# Minibinder substitutions against a secreted Streptomyces protein

Target, a secreted protein from Streptomyces: MHARTTICAVVLLLAATACAGPGHTDEPDARPKQATAKPVPAAGALKIGVGHHWSDTDTDGSHISGTTTVMGYTQPAKGATLSDDVTDVPHPVWATLDVRLCADATSTTVMASQTPWSLGFPDGTRGRAPLFSGSGVPKPEYPTGSAAVRPGSCLRGKITFAVERGTRPDQVIYDVESRDPVGWAVPAA

Starting binder, 65 residues: RKKTPSELYDELEEIFRESENPEEAEEEAEEEVEEFIRERGIKLTKKYYIKFIDELRYKFKRRIF

The binder's three helices lay against target loops around V86–D88, R128–S135 and T144–S146, while its C-terminal tail reached strands carrying target W54, D56, M111 and Y174. All structures and binding outcomes here were computed, and none was measured. Each design was made from, and compared with, the best one so far, called the template. Residues belong to the binder unless marked as the target's.

## 1. P5→F

P5, in helix 1, rested against target V86, T87 and D88. The modeled complex suggested that P5→F tightened binding relative to the starting binder, and this design became the template.

F5 kept those neighbors, reached target L131 and F132, and hydrogen-bonded to target D88 through its backbone. The larger ring probably helped by bridging two loops and covering their hydrophobic side chains.

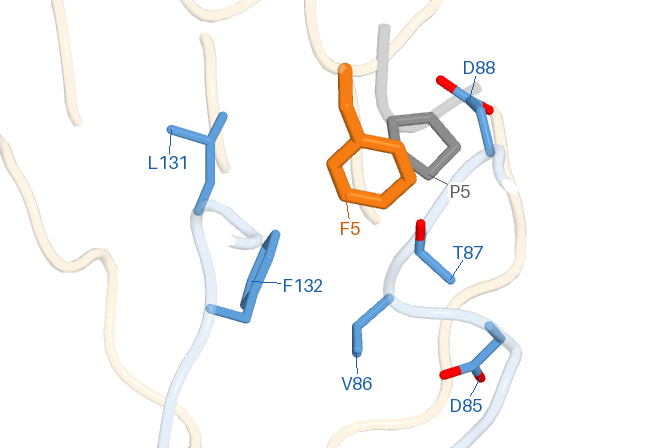
P5→F beside target V86–D88, L131 and F132, with the old side chain gray, the new one orange and target residues blue. Throughout, dashed lines are the polar contacts of just the one model drawn; some don't hold up in repeat predictions, and the text doesn't count them.

## 2. F65→Q

The C-terminal F65 packed against target W54, D56, I64, V110, V176 and R179, with backbone hydrogen bonds to target M111 and Y174. The glutamine design was predicted to bind about as well as the template, which was kept.

Q65 held both backbone bonds, packed only on target W54 and V110, and hydrogen-bonded to target R179. That polar contact may have offset the lost packing.

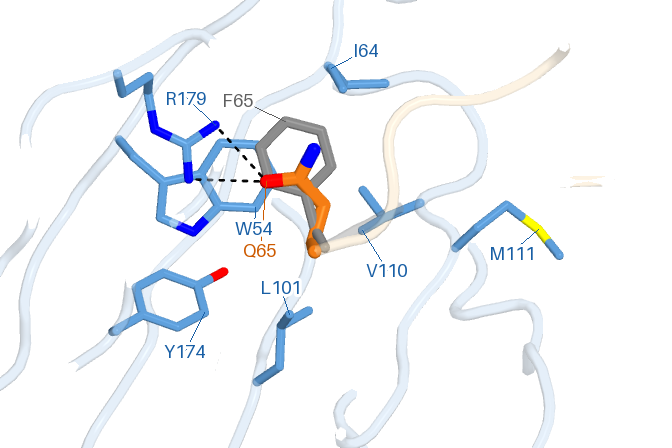
F65→Q near target W54, V110, M111 and R179, with the old binder laid onto the new pose.

## 3. E20→K + F52→A + F65→Q

E20 lay in a loop with no steady target contact, F52 in helix 3 touched target Q114, T115 and L131, and F65 sat against the target strands. Predicted binding improved over the template, and all three substitutions were carried forward.

K20 made no steady contact either, and Q65 again bonded to target R179. A52 packed on target L131 and formed a backbone-to-backbone hydrogen bond with it, so a smaller side chain may have let helix 3 settle closer. F65→Q had been neutral alone, but neither of the other substitutions was isolated, leaving the credit uncertain.

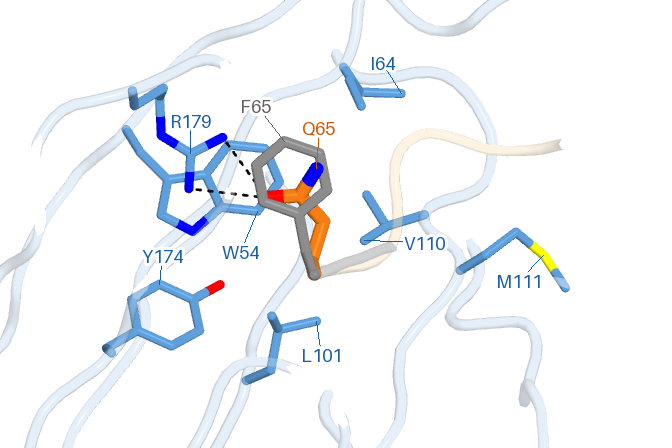
F65→Q near target W54, I64, V110, M111, Y174 and R179.

## 4. L8→D

L8, in helix 1, packed against target L131. The L8→D form was predicted to grip the target far less tightly, and the template stood.

The model could not place this binder with confidence, so its contacts were unknown. A carboxylate is costly to bury beside a leucine, and it may also have disturbed packing between the binder's helices.

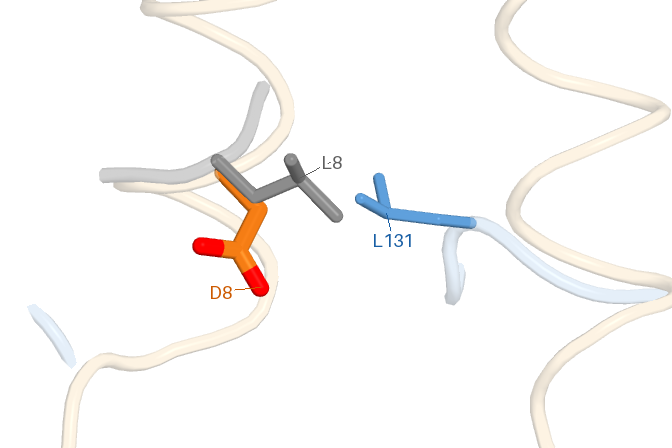
L8→D beside target L131, with the variant laid onto the earlier design's pose.

## 5. R63→Q

In the tail, R63 formed a salt bridge with target D56, touched target D58, I64 and S178, and hydrogen-bonded to target T57 and D58. With glutamine there, the computed hold was neither clearly tighter nor looser, so R63 stayed.

Q63 hydrogen-bonded to target D56 and S178 and kept the backbone bond to target D58. Neutral hydrogen bonds apparently could stand in for the salt bridge.

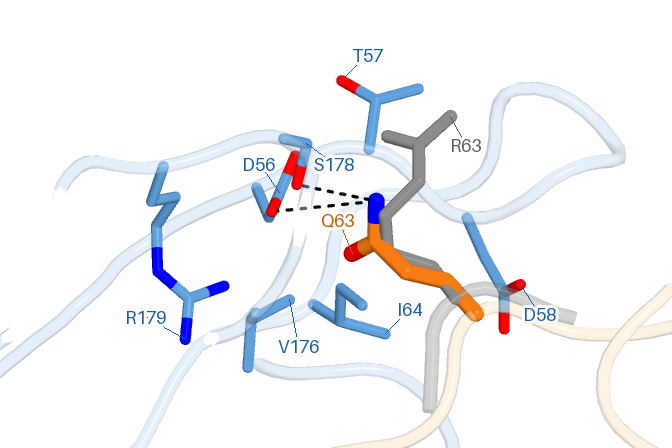
R63→Q among target D56, T57, D58, V176 and S178.

## 6. Y58→D

Binder Y58, in helix 3, leaned on target S146. The model indicated that Y58→D tightened binding, and this design became the new template.

The aspartate still touched target S146 and now hydrogen-bonded to both its side chain and its backbone. A short acceptor probably suited this small polar residue better than an aromatic ring did.

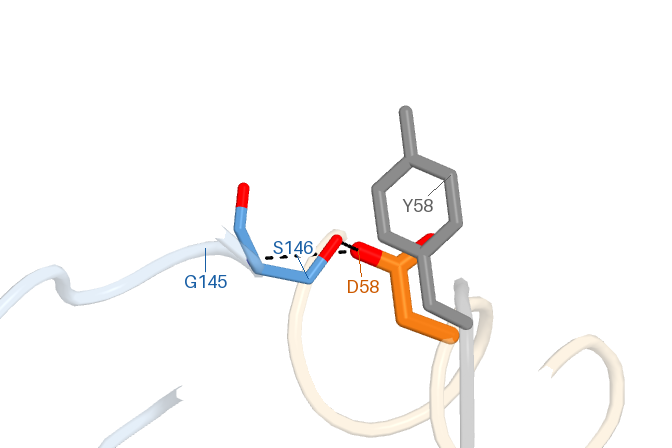
Binder Y58→D beside target G145 and S146.

## 7. N21→D + Y48→E + I64→L

N21, in a loop, had no steady target contact. Y48 in helix 3 lay along target S133–S135, with a backbone bond to target S133, and binder I64 in the tail packed on target A112, S113 and P116. Against the template, the combination was predicted to bind worse and was dropped.

D21 stayed clear of the target, E48 touched only target G134, and L64 only target S113. Lost packing at two sites was a plausible cause, though this design could not separate the three substitutions.

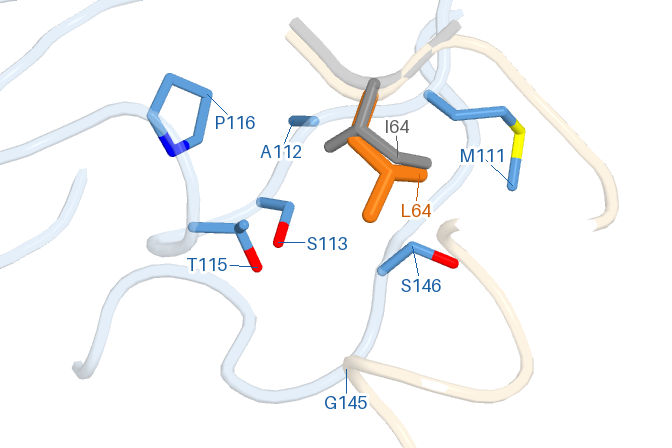
Binder I64→L near target A112, S113 and P116.

## 8. I37→L

I37, in helix 2, was one of several hydrophobic residues around target F132. Modeled binding held roughly steady with leucine, and the template was unchanged.

L37 also packed on target F132, suggesting that either aliphatic shape could serve. Elsewhere, K59 gained a salt bridge with target E177, while K51 lost its packing on target L131.

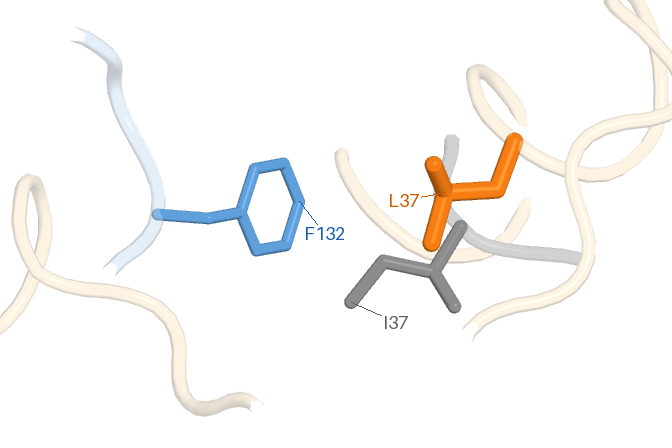
I37→L beside target F132.

## 9. E55→K

E55, in helix 3, touched target T144. The lysine form was expected to grip the target less tightly than the template and was set aside.

K55 reached target T115 as well as T144, and helix 1 gained polar contacts with target R128. However, F5 lost target L131, I37 lost target F132, and K51 lost its hydrogen bond to target Q114. Placing another positive charge one turn from K51 may have unsettled these contacts.

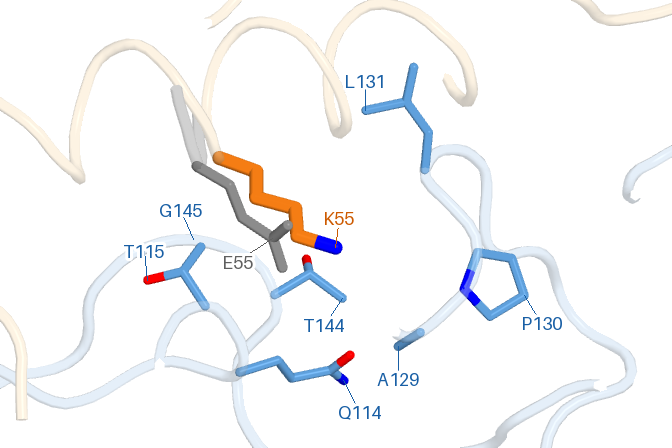
E55→K near target Q114, T115, L131 and T144.

## 10. K59→E

K59, in helix 3, had no steady target contact in the template. Reversing its charge left the predicted hold much looser, so K59 was retained.

E59 only grazed target T115, and R63 lost its packing on target D56. These small changes did not explain so large a drop. Repulsion from target E177, which K59 had reached in design 8, was one possibility.

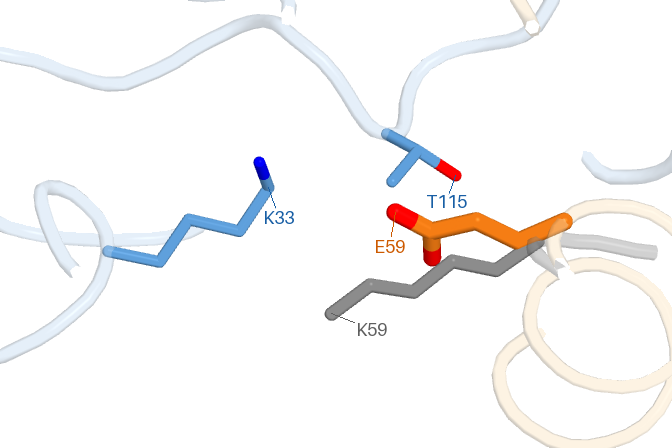
K59→E near target K33 and T115, with the old binder laid onto the new pose.

## 11. D58→T

Binder D58 hydrogen-bonded to the side chain and backbone of target S146. The modeled complex suggested that threonine loosened binding, and the aspartate stayed.

T58 still touched target S146 but, like the earlier tyrosine, made neither bond. This supported the idea that the carboxylate's hydrogen bonds mattered more than simple contact.

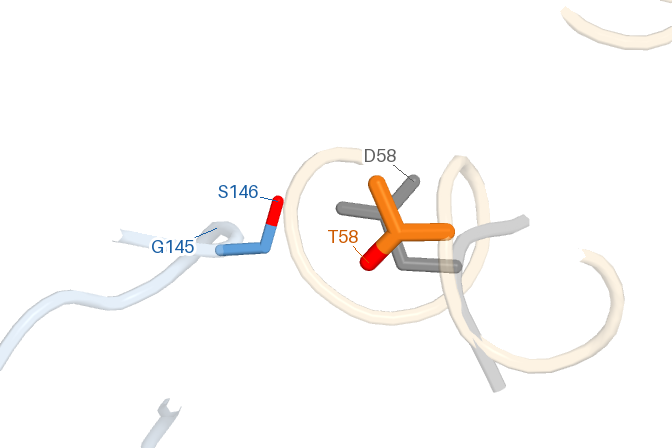
Binder D58→T beside target G145 and S146.

## 12. N21→D

N21, between helices 1 and 2, had no steady contact with the target. Taken alone, N21→D was predicted to bind worse than the template and was not adopted.

D21 made no contact either, so the interface offered no clear explanation. Extra negative charge in an already acidic stretch of the binder might have acted indirectly.

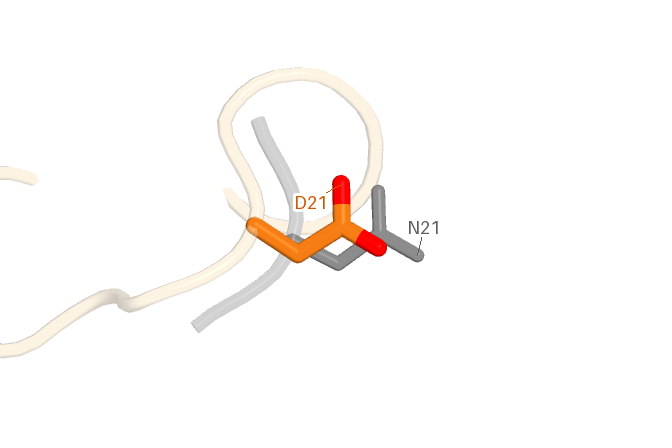
N21→D, with no target residue close enough to be drawn.

## 13. Y48→E

Y48 covered target S133, G134 and S135 and shared a backbone hydrogen bond with target S133. Computed binding deteriorated with glutamate, and the template remained.

E48 touched target G134 and hydrogen-bonded to target S135, but lost the backbone bond. The flat ring probably fitted this loop of small residues better than a flexible, charged chain.

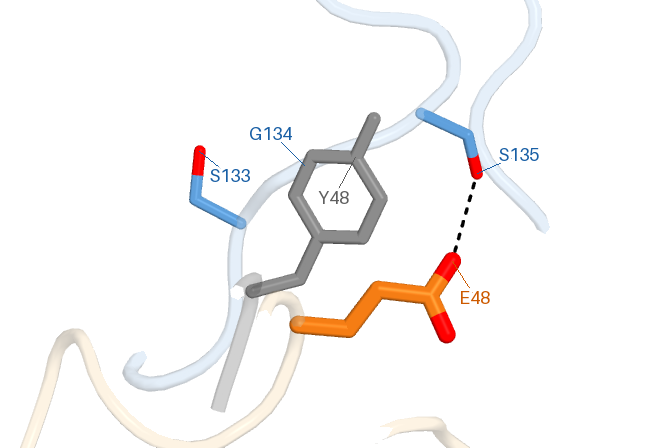
Y48→E along target S133, G134 and S135.

## 14. F5→K

F5 spanned target V86–D88, L131 and F132. In the model, the F5→K form gripped the target far less tightly, so F5 was kept.

K5 gained a salt bridge with target D88 and a hydrogen bond to the backbone of target D85, but no longer reached target F132, which proline had also missed. Exposed polar contacts seemed a poor exchange for aromatic packing, and the charge may have been unwelcome beside target L131.

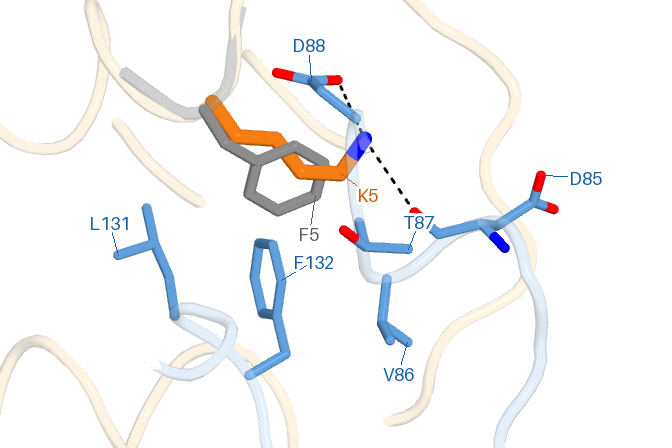
F5→K among target D85–D88, L131 and F132.

## 15. R17→N + K59→E + I64→L

Neither R17 in helix 1 nor K59 had a steady target contact, while binder I64 touched target A112, S113 and P116. Together, the substitutions gave a looser predicted hold than the template, and none was carried forward.

The binder shifted on the target. N17 remained out of contact, E59 hydrogen-bonded to target T115, and L64 packed on target S113 and T115. The drop was less severe than with K59→E alone, perhaps because the new pose gave the glutamate a partner.

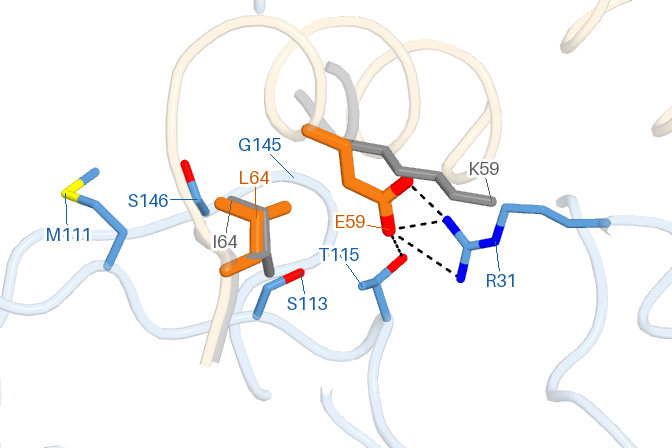
Binder I64→L + K59→E near target S113 and T115, with the old binder laid onto the new pose.

## 16. I64→T

Binder I64 sat against target A112, S113 and P116. The model suggested that threonine loosened binding, and the template was kept.

T64 touched only target S113. Threonine shares isoleucine's β-branch but is smaller and more polar, and it probably could not cover the nonpolar alanine and proline.

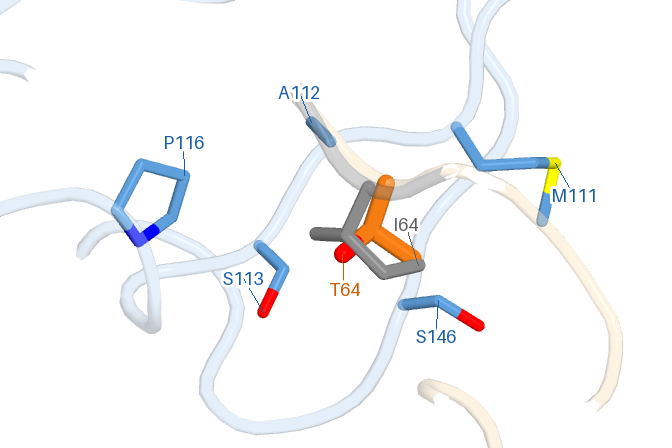
Binder I64→T near target A112, S113 and P116.

## 17. I64→L

Leucine alone replaced binder I64 at the same patch of target A112, S113 and P116. This design was predicted to bind worse than the template and was not kept.

Like threonine, L64 touched only target S113. Since leucine matches isoleucine in size and hydrophobicity, the patch appeared to select for shape too.

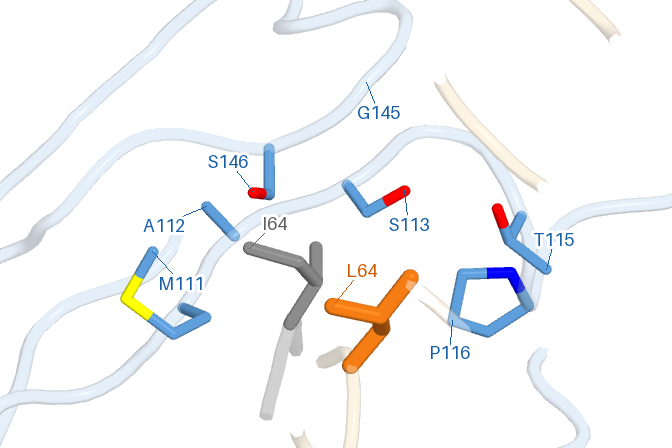
Binder I64→L beside target A112, S113, T115 and P116.

## 18. I37→Y

I37 packed against target F132 from helix 2. With tyrosine in its place, predicted binding deteriorated sharply, and the template stood.

Y37 still touched target F132, but L44 lost its contact with that ring. Given that leucine had been tolerated, the bulkier, hydroxyl-bearing side chain probably crowded the hydrophobic cluster.

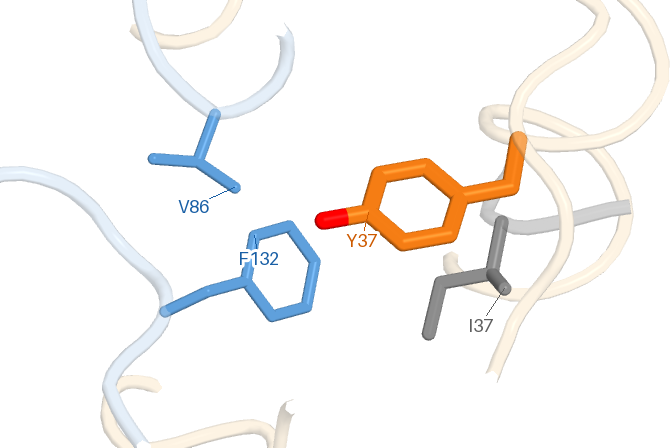
I37→Y near target V86 and F132.

## The best design and what the target wants

Design 6 was best overall, carrying P5→F + E20→K + F52→A + Y58→D + F65→Q. Its predicted binding was far better than that of the starting binder, and its interface was modeled with confidence.

Final sequence: RKKTFSELYDELEEIFRESKNPEEAEEEAEEEVEEFIRERGIKLTKKYYIKAIDELRDKFKRRIQ

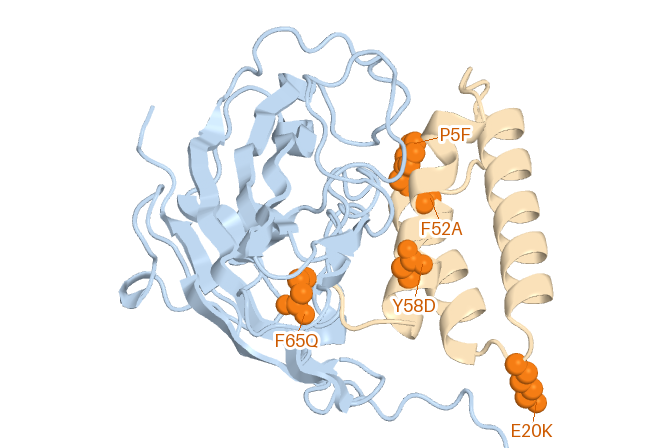
The whole final complex, with the target pale blue, the binder pale orange and side chains that differ from the start as orange spheres.

Above all, the predictions favored a close hydrophobic fit around target L131 and F132. This meant an aromatic ring at binder position 5, leucine at 8, and isoleucine or leucine at 37, with Y9, V33, F36, L44 and Y49 completing the cluster. Alanine fitted at 52, although its contribution was never isolated.

Along helix 3, they favored tyrosine at 48 over target S133–S135, glutamate at 55, lysine at 59, and aspartate at 58 to hydrogen-bond with target S146. In the tail, position 64 preferred isoleucine against target A112 and P116. Position 63 accepted arginine or glutamine, and 65 phenylalanine or glutamine, with backbone hydrogen bonds persisting at both.

The substitutions most to avoid, by these predictions, were lysine at 5, aspartate at 8, tyrosine at 37 and glutamate at 59. Residues without steady target contact were not automatically free to change, as both N21→D and K59→E weakened predicted binding.